Student: Which surface of the target does this binder cover? The target is the bacterial transcriptional repressor SdpR: MKFNPVLFAKAIADETRQKIMSECCCCWLSVGEIVEKMNVSQPTVSHHLAILREAGLVNVREEGKQTFYSLNQENITVCCGELMLKFAPEEEATKTVLKVINQ

The starting design is a 90-residue minibinder: SEKEFKKVVKKIEEFLKELQKLLKEVKKKVKNEEDKEIYKFFKEFVTFYKKALEKLKKLKDEEDKEILSAFLTFFGKQVIKAQKKFIKNN

This is the structural model for those sequences.
């Protein structure tokens, strides 16, 4: 699926989703583990995970009756680079991120 | 609304100040060539962040404002966290 800047921006704009992404940064977590870390209801966590999944910002893995999530760092880097190109194409940081994407 | 946008811009300005403060601390912790590359990354990000904030203040398209402000809010927090981790570990 091609980059959708509106979907990406909406996904990262919510503080609860930001915290979920931080918790899932480098590991797979079940819905229950995310609920425990977030201290919010399971329906709330599931709602936010669906939004992140639709935006392509999480990887999803089903094992038995449990669903596990981790951050899709590759797609976040691509989305990051596309927005940096749009708003500040001449900056060195933009060139650096584009090199990572193209590898 | 304009009031909500101004609040977001002020929050991003606060992140910029923190990024700049931490960059000075990162520089003091540089000890080898690997650290110099990490410092260069942080410095380039802070330069980008400052330029992107100035762009945000001049944007007129509401969708672009929402996109860029969300980007700067999220990645400002992430890089602040990374700077703090570097400082703690060095």

Tutor: The binder's second and third helices cover a largely nonpolar, helical surface, formed by target residues between Pro5 and Ser22 and between Ile76 and Thr96. Nothing here is measured in a lab: the structures are predicted, and each effect is judged from a model's assessment of the interface.

Student: Take each binder mutant against the baseline, the best design so far. What does p.Ile67Gly do?

Tutor: Ile67 rests against the target's Pro5, Val6, Ala9, Leu83 and Phe87. Predicted affinity decreases sharply. Glycine only grazes Ala9 and Leu83, probably leaving a hollow and loosening the helix.

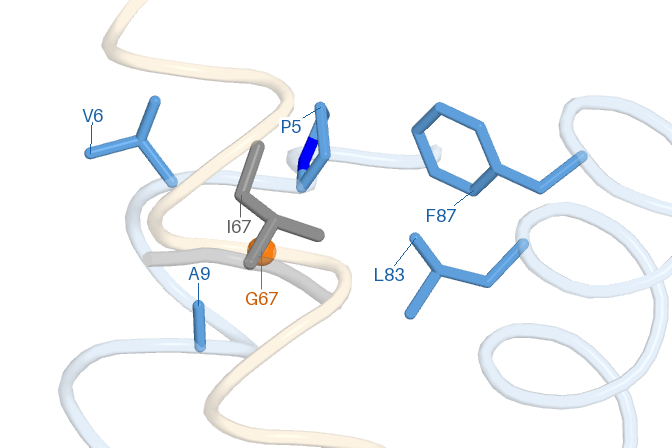
p.Ile67Gly near target Pro5, Ala9 and Leu83, with the old side chain gray, the new orange and target residues blue. Here and below, any dashes link polar atoms that lie close in one sampled model; the text follows the consensus of the predictions, so the two can differ.

Student: And p.Ala70Trp?

Tutor: Ala70 sits against the target's Ala9, Ile12 and Ala13. This mutant is expected to be a much weaker binder. The model cannot place it confidently, which suggests too little room for an indole ring.

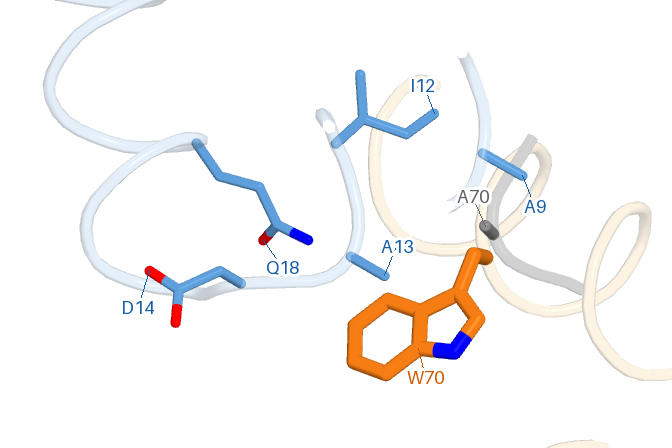
p.Ala70Trp beside target Ala9, Ile12 and Ala13.

Student: What about p.Thr47Gly + p.Ala70Val?

Tutor: Thr47 only brushes target Glu91, while Ala70 faces that same patch. Computed binding goes up, and this becomes the baseline. Val70 keeps alanine's partners and may fill the space more snugly, while Gly47 remains peripheral. Neither mutation can be credited alone.

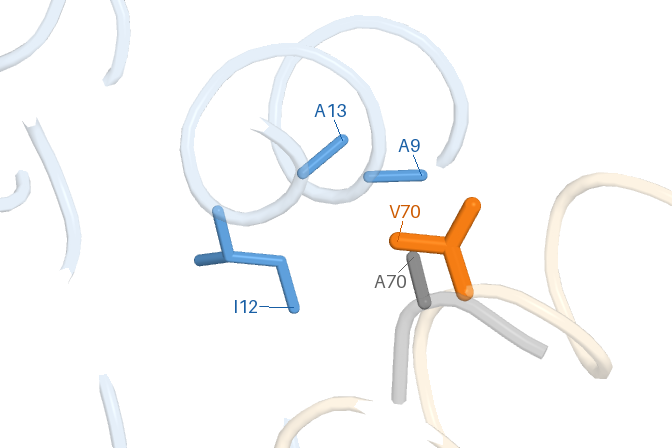
p.Ala70Val beside target Ala9, Ile12 and Ala13.

Student: How does p.Phe45Trp + p.Phe71Tyr fare?

Tutor: Phe45 skims target Ala93, and Phe71 lies on target Cys80, Leu83 and Met84. The pair is computed to be strongly unfavorable. Trp45 adds no contact and Tyr71 loses Met84. A hydroxyl may suit this greasy site poorly, though tryptophan's bulk could also matter.

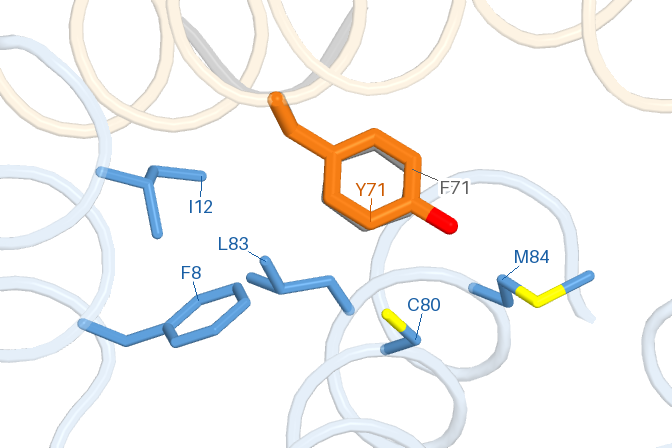
p.Phe71Tyr among target Cys80, Leu83 and Met84.

Student: What happens with p.Phe48Ile?

Tutor: Phe48 nestles against the target's Met84, Ala88 and Ala93. Predicted affinity decreases steeply, and no reliable arrangement emerges. Isoleucine is hydrophobic too, but its shorter, branched shape probably cannot replace a flat ring.

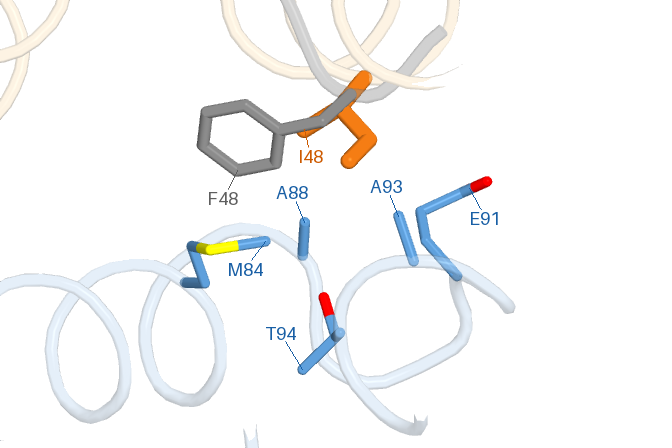
p.Phe48Ile near target Met84, Ala88 and Ala93.

Student: And p.Lys55Val + p.Leu68Phe?

Tutor: Both original residues lean on target Phe87. Computed binding goes down a long way. Both replacements still touch that ring, so the contacts leave the loss unexplained.

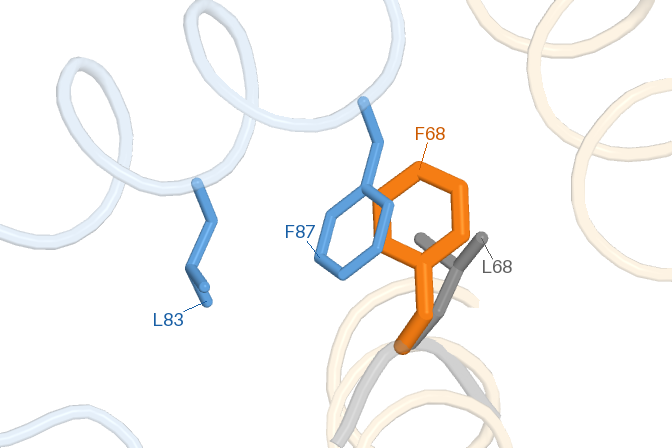
p.Leu68Phe beside target Leu83 and Phe87.

Student: What of p.Phe48His + p.Lys51Met?

Tutor: Phe48 covers the target's Met84 patch, and Lys51 lies along target Glu91. A far weaker binder is expected, with its placement uncertain. Histidine brings polarity to a nonpolar site and methionine removes a positive charge near an acid; either could hurt.

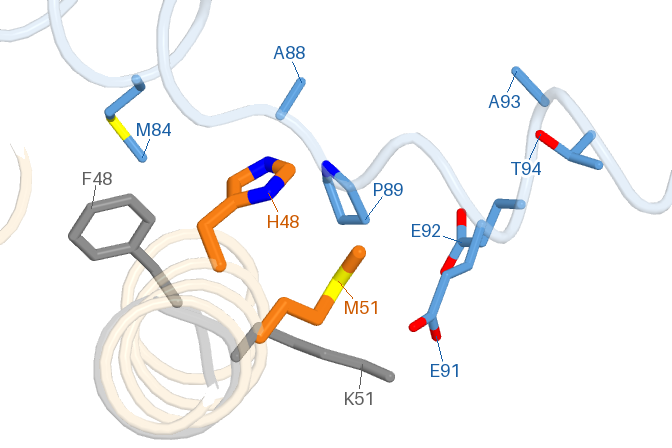
p.Phe48His + p.Lys51Met near target Met84, Ala88 and Glu91.

Student: And p.Lys81Phe?

Tutor: Lys81 bonds to target Ser22 in the starting design, but has no consistent partner in this baseline. Predicted affinity is essentially unchanged, so the baseline stays. Phenylalanine finds no lasting contact either, as might be expected at the rim.

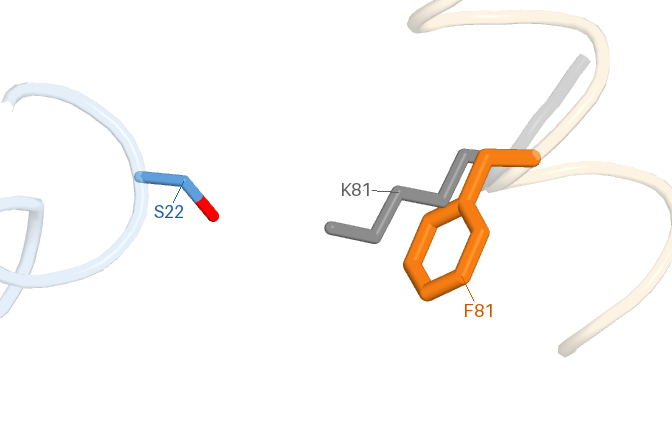
p.Lys81Phe near target Ser22.

Student: How about p.Phe48Met?

Tutor: This replaces the ring on the target's Met84, Ala88 and Ala93. It is computed to be highly unfavorable. Methionine keeps those partners and reaches Glu91 too, so lost contacts are not the explanation. Perhaps the site needs a rigid aromatic face.

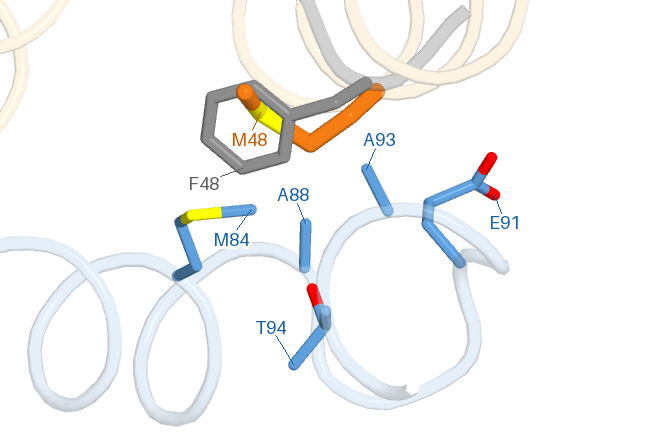
p.Phe48Met among target Met84, Ala88, Glu91 and Ala93.

Student: What does p.Phe48His + p.Phe75Tyr give?

Tutor: Phe48 occupies the same patch, and Phe75 touches the target's Phe8 and Cys80. Computed binding goes down heavily, and the complex cannot be modelled with confidence. Both mutations put polar groups against nonpolar surface, a plausible cost that cannot be divided between them.

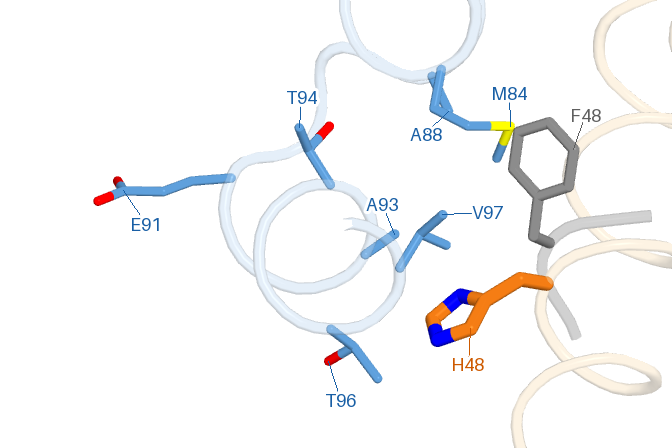
p.Phe48His near target Met84, Ala88 and Ala93.

Student: And p.Glu44Asn + p.Lys55Ser?

Tutor: Glu44 lies against target Ala93 and the like-charged Glu92, and hydrogen-bonds to Thr96. Lys55 rests on target Phe87. Predicted affinity decreases greatly. Asn44 loses the Thr96 bond, while Ser55 trades side-chain packing for a bond to Phe87's backbone. Both may simply be too short.

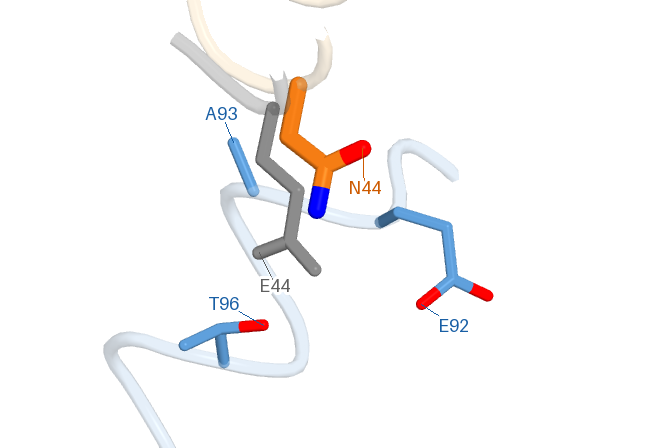
p.Glu44Asn beside target Glu92, Ala93 and Thr96.

Student: What about p.Lys55Val + p.Phe71His?

Tutor: Lys55 meets target Phe87, and Phe71 meets target Cys80, Leu83 and Met84. The mutant is expected to be a much weaker binder. Its position is unresolved; burying a polar imidazole could be costly, as could shortening residue 55.

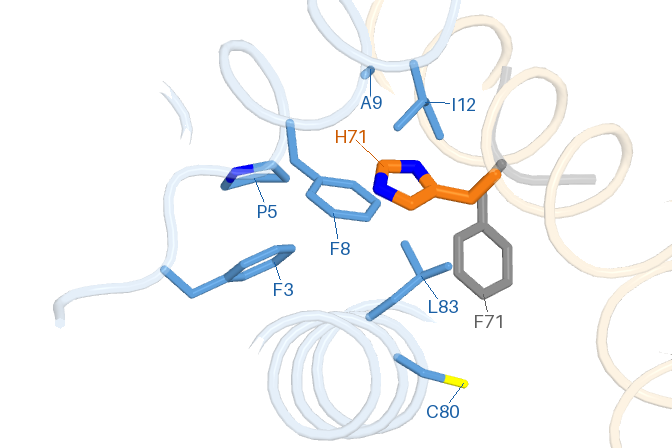
p.Phe71His near target Phe8, Cys80 and Leu83.

Student: And p.Leu59Ala + p.Leu68Asn?

Tutor: Leu59, in a binder loop, and Leu68, on the third helix, both press on target Phe87. Computed binding goes down sharply, leaving no dependable structure. Shrinking one leucine and making the other polar probably strips that ring of its hydrophobic cover.

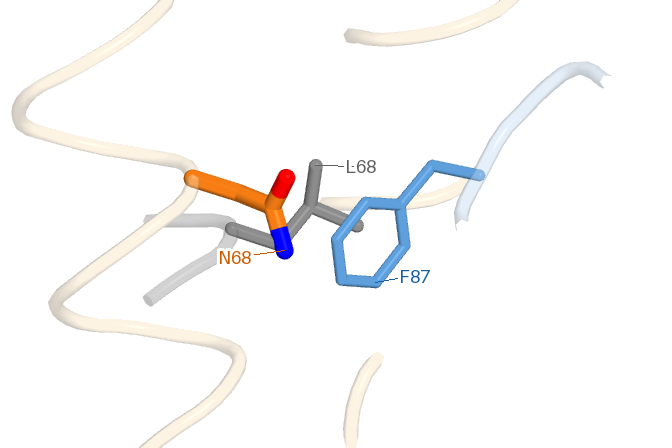
p.Leu68Asn beside target Phe87.

Student: What happens with p.Phe74Trp?

Tutor: Phe74 touches the target's Ile12 and Gln18. Predicted affinity increases greatly, and the mutation joins the baseline. Tryptophan keeps both partners and extends to Met21, Ile76 and Cys80, apparently filling a pocket that phenylalanine leaves partly empty. Elsewhere, binder Phe75 leaves Cys80, Phe41 gains target Thr96, and Phe45 gains target Met84 and Ala93.

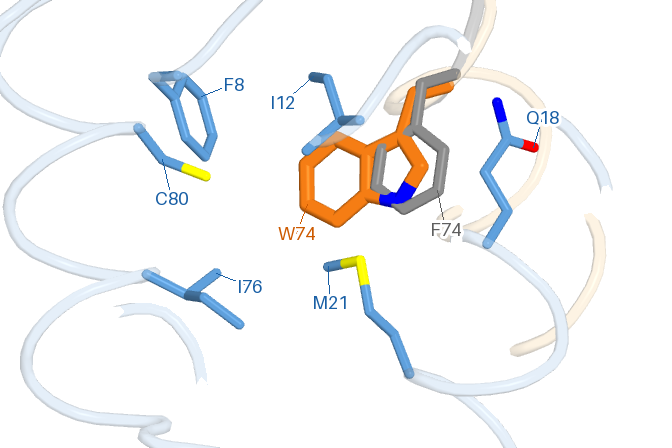
p.Phe74Trp among target Ile12, Gln18, Met21, Ile76 and Cys80.

Student: And p.Gly47Lys?

Tutor: Gly47 hardly reaches target Glu91. Computed binding stays about level, and glycine is kept. Lysine also just grazes Glu91, without a salt bridge. This tolerance hints that Val70 drove the earlier gain, without proving it.

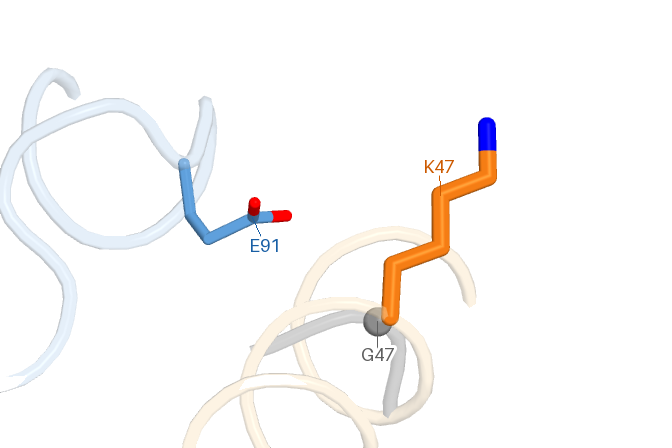
p.Gly47Lys near target Glu91.

Student: How does p.Glu44Tyr + p.Phe71Leu do?

Tutor: Glu44 bonds to target Thr96, and Phe71 now spans the target's Phe8, Cys80, Leu83 and Met84. The combination is computed to be very unfavorable. Tyr44 loses the hydrogen bond, Leu71 retains only Leu83, and binder Phe41 and Phe45 lose their packing. Leucine may underfill the site, though either mutation could be responsible.

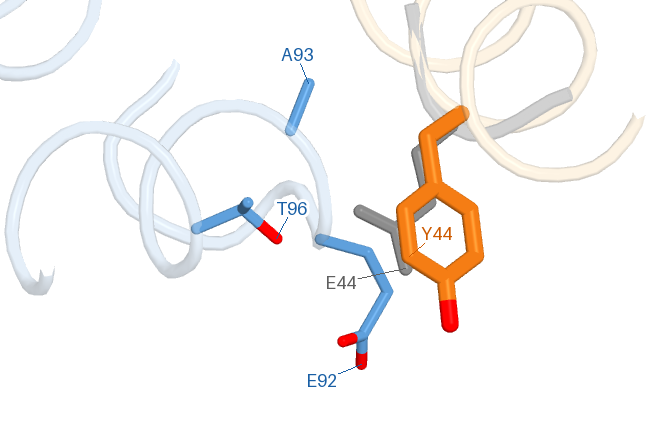
p.Glu44Tyr beside target Glu92, Ala93 and Thr96.

Student: And p.Phe48Leu + p.Phe71His?

Tutor: These rings flank target Met84, with Phe48 also on Ala88 and Phe71 reaching Phe8, Cys80 and Leu83. A far weaker binder is expected. No trustworthy complex emerges, consistent with both sites preferring a full-sized, nonpolar ring.

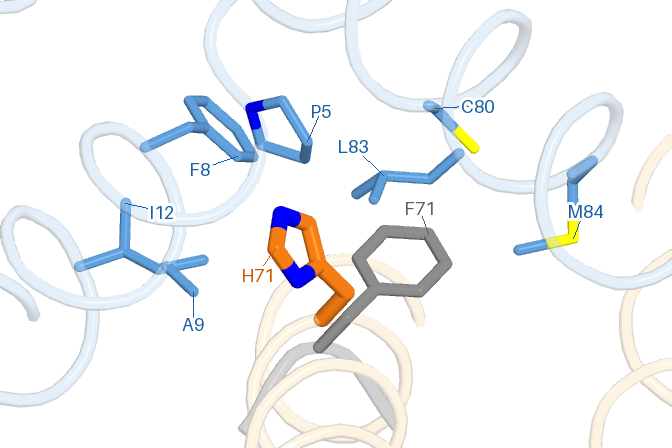
p.Phe71His near target Phe8, Cys80, Leu83 and Met84.

Student: What of p.Asp64Trp + p.Leu68Phe?

Tutor: Asp64 forms a salt bridge with target Lys86 and, like Leu68, touches Phe87. Predicted affinity decreases steeply. Trp64 contacts Pro5, Lys86 and Phe87 but cannot pair charges, and Phe68 stays on Phe87. Binder Phe41 and Phe45 lose their packing, so the added bulk may shift the binder, on top of costing the bridge.

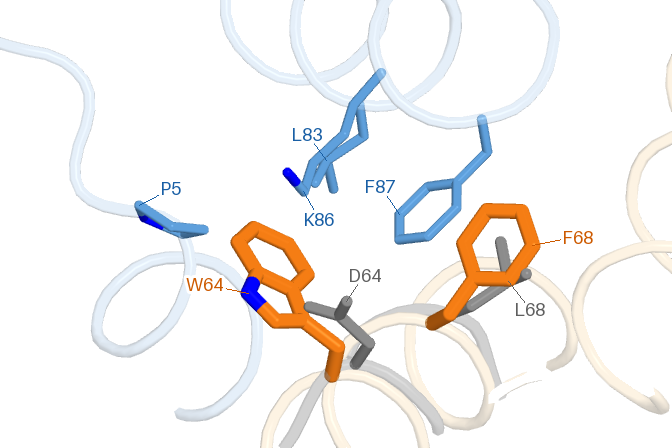
p.Asp64Trp + p.Leu68Phe near target Pro5, Lys86 and Phe87.

Student: And p.Glu44Lys?

Tutor: Glu44 sits on target Glu92 and Ala93 and bonds to Thr96. The reversal is computed to be roughly neutral, so glutamate stays. Lysine preserves all those contacts. Reach and hydrogen bonding seem to matter more than charge, which fits asparagine and tyrosine both missing Thr96 in the earlier pairs.

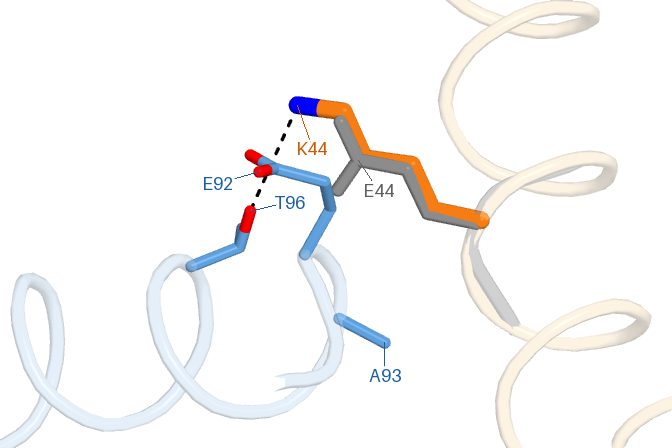
p.Glu44Lys beside target Glu92, Ala93 and Thr96.

Student: Which design is best overall?

Tutor: The one carrying p.Thr47Gly + p.Ala70Val + p.Phe74Trp, expected to be a much stronger binder than the start, with a confidently modelled interface: SEKEFKKVVKKIEEFLKELQKLLKEVKKKVKNEEDKEIYKFFKEFVGFYKKALEKLKKLKDEEDKEILSVFLTWFGKQVIKAQKKFIKNN

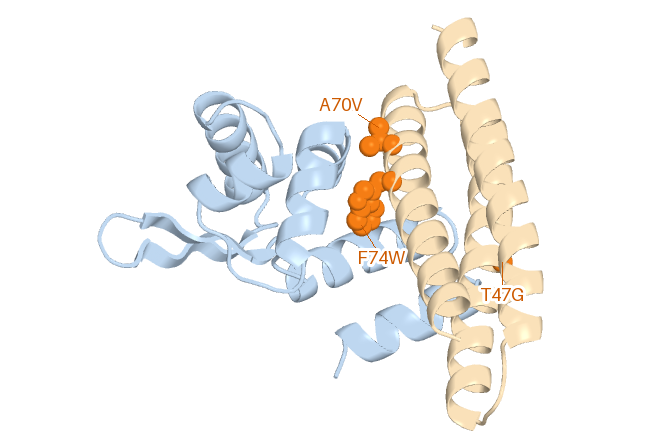
The final complex, with the target pale blue, the binder pale orange and side chains that differ from the start as orange spheres.

Student: So what does this target want from a binder?

Tutor: The predictions favor a closely fitted hydrophobic core: binder Trp74 in the pocket by target Ile12, Met21 and Ile76, Phe48 on target Met84 and Ala88, and Ile67 on target Pro5, Ala9 and Leu83. Binder position 70 appears to suit a compact residue such as valine.

Paired mutations suggest, less firmly, keeping binder Phe71 against target Cys80 and Leu83, binder Lys55, Leu59 and Leu68 around target Phe87, and binder Asp64 opposite target Lys86. Binder position 44 seems to need a long polar side chain that reaches target Thr96, while positions 47 and 81 look tolerant.

In the binder, the predictions argue against glycine at 67, tryptophan at 70, aliphatic replacements at 48 and, probably, polar groups in the aromatic core.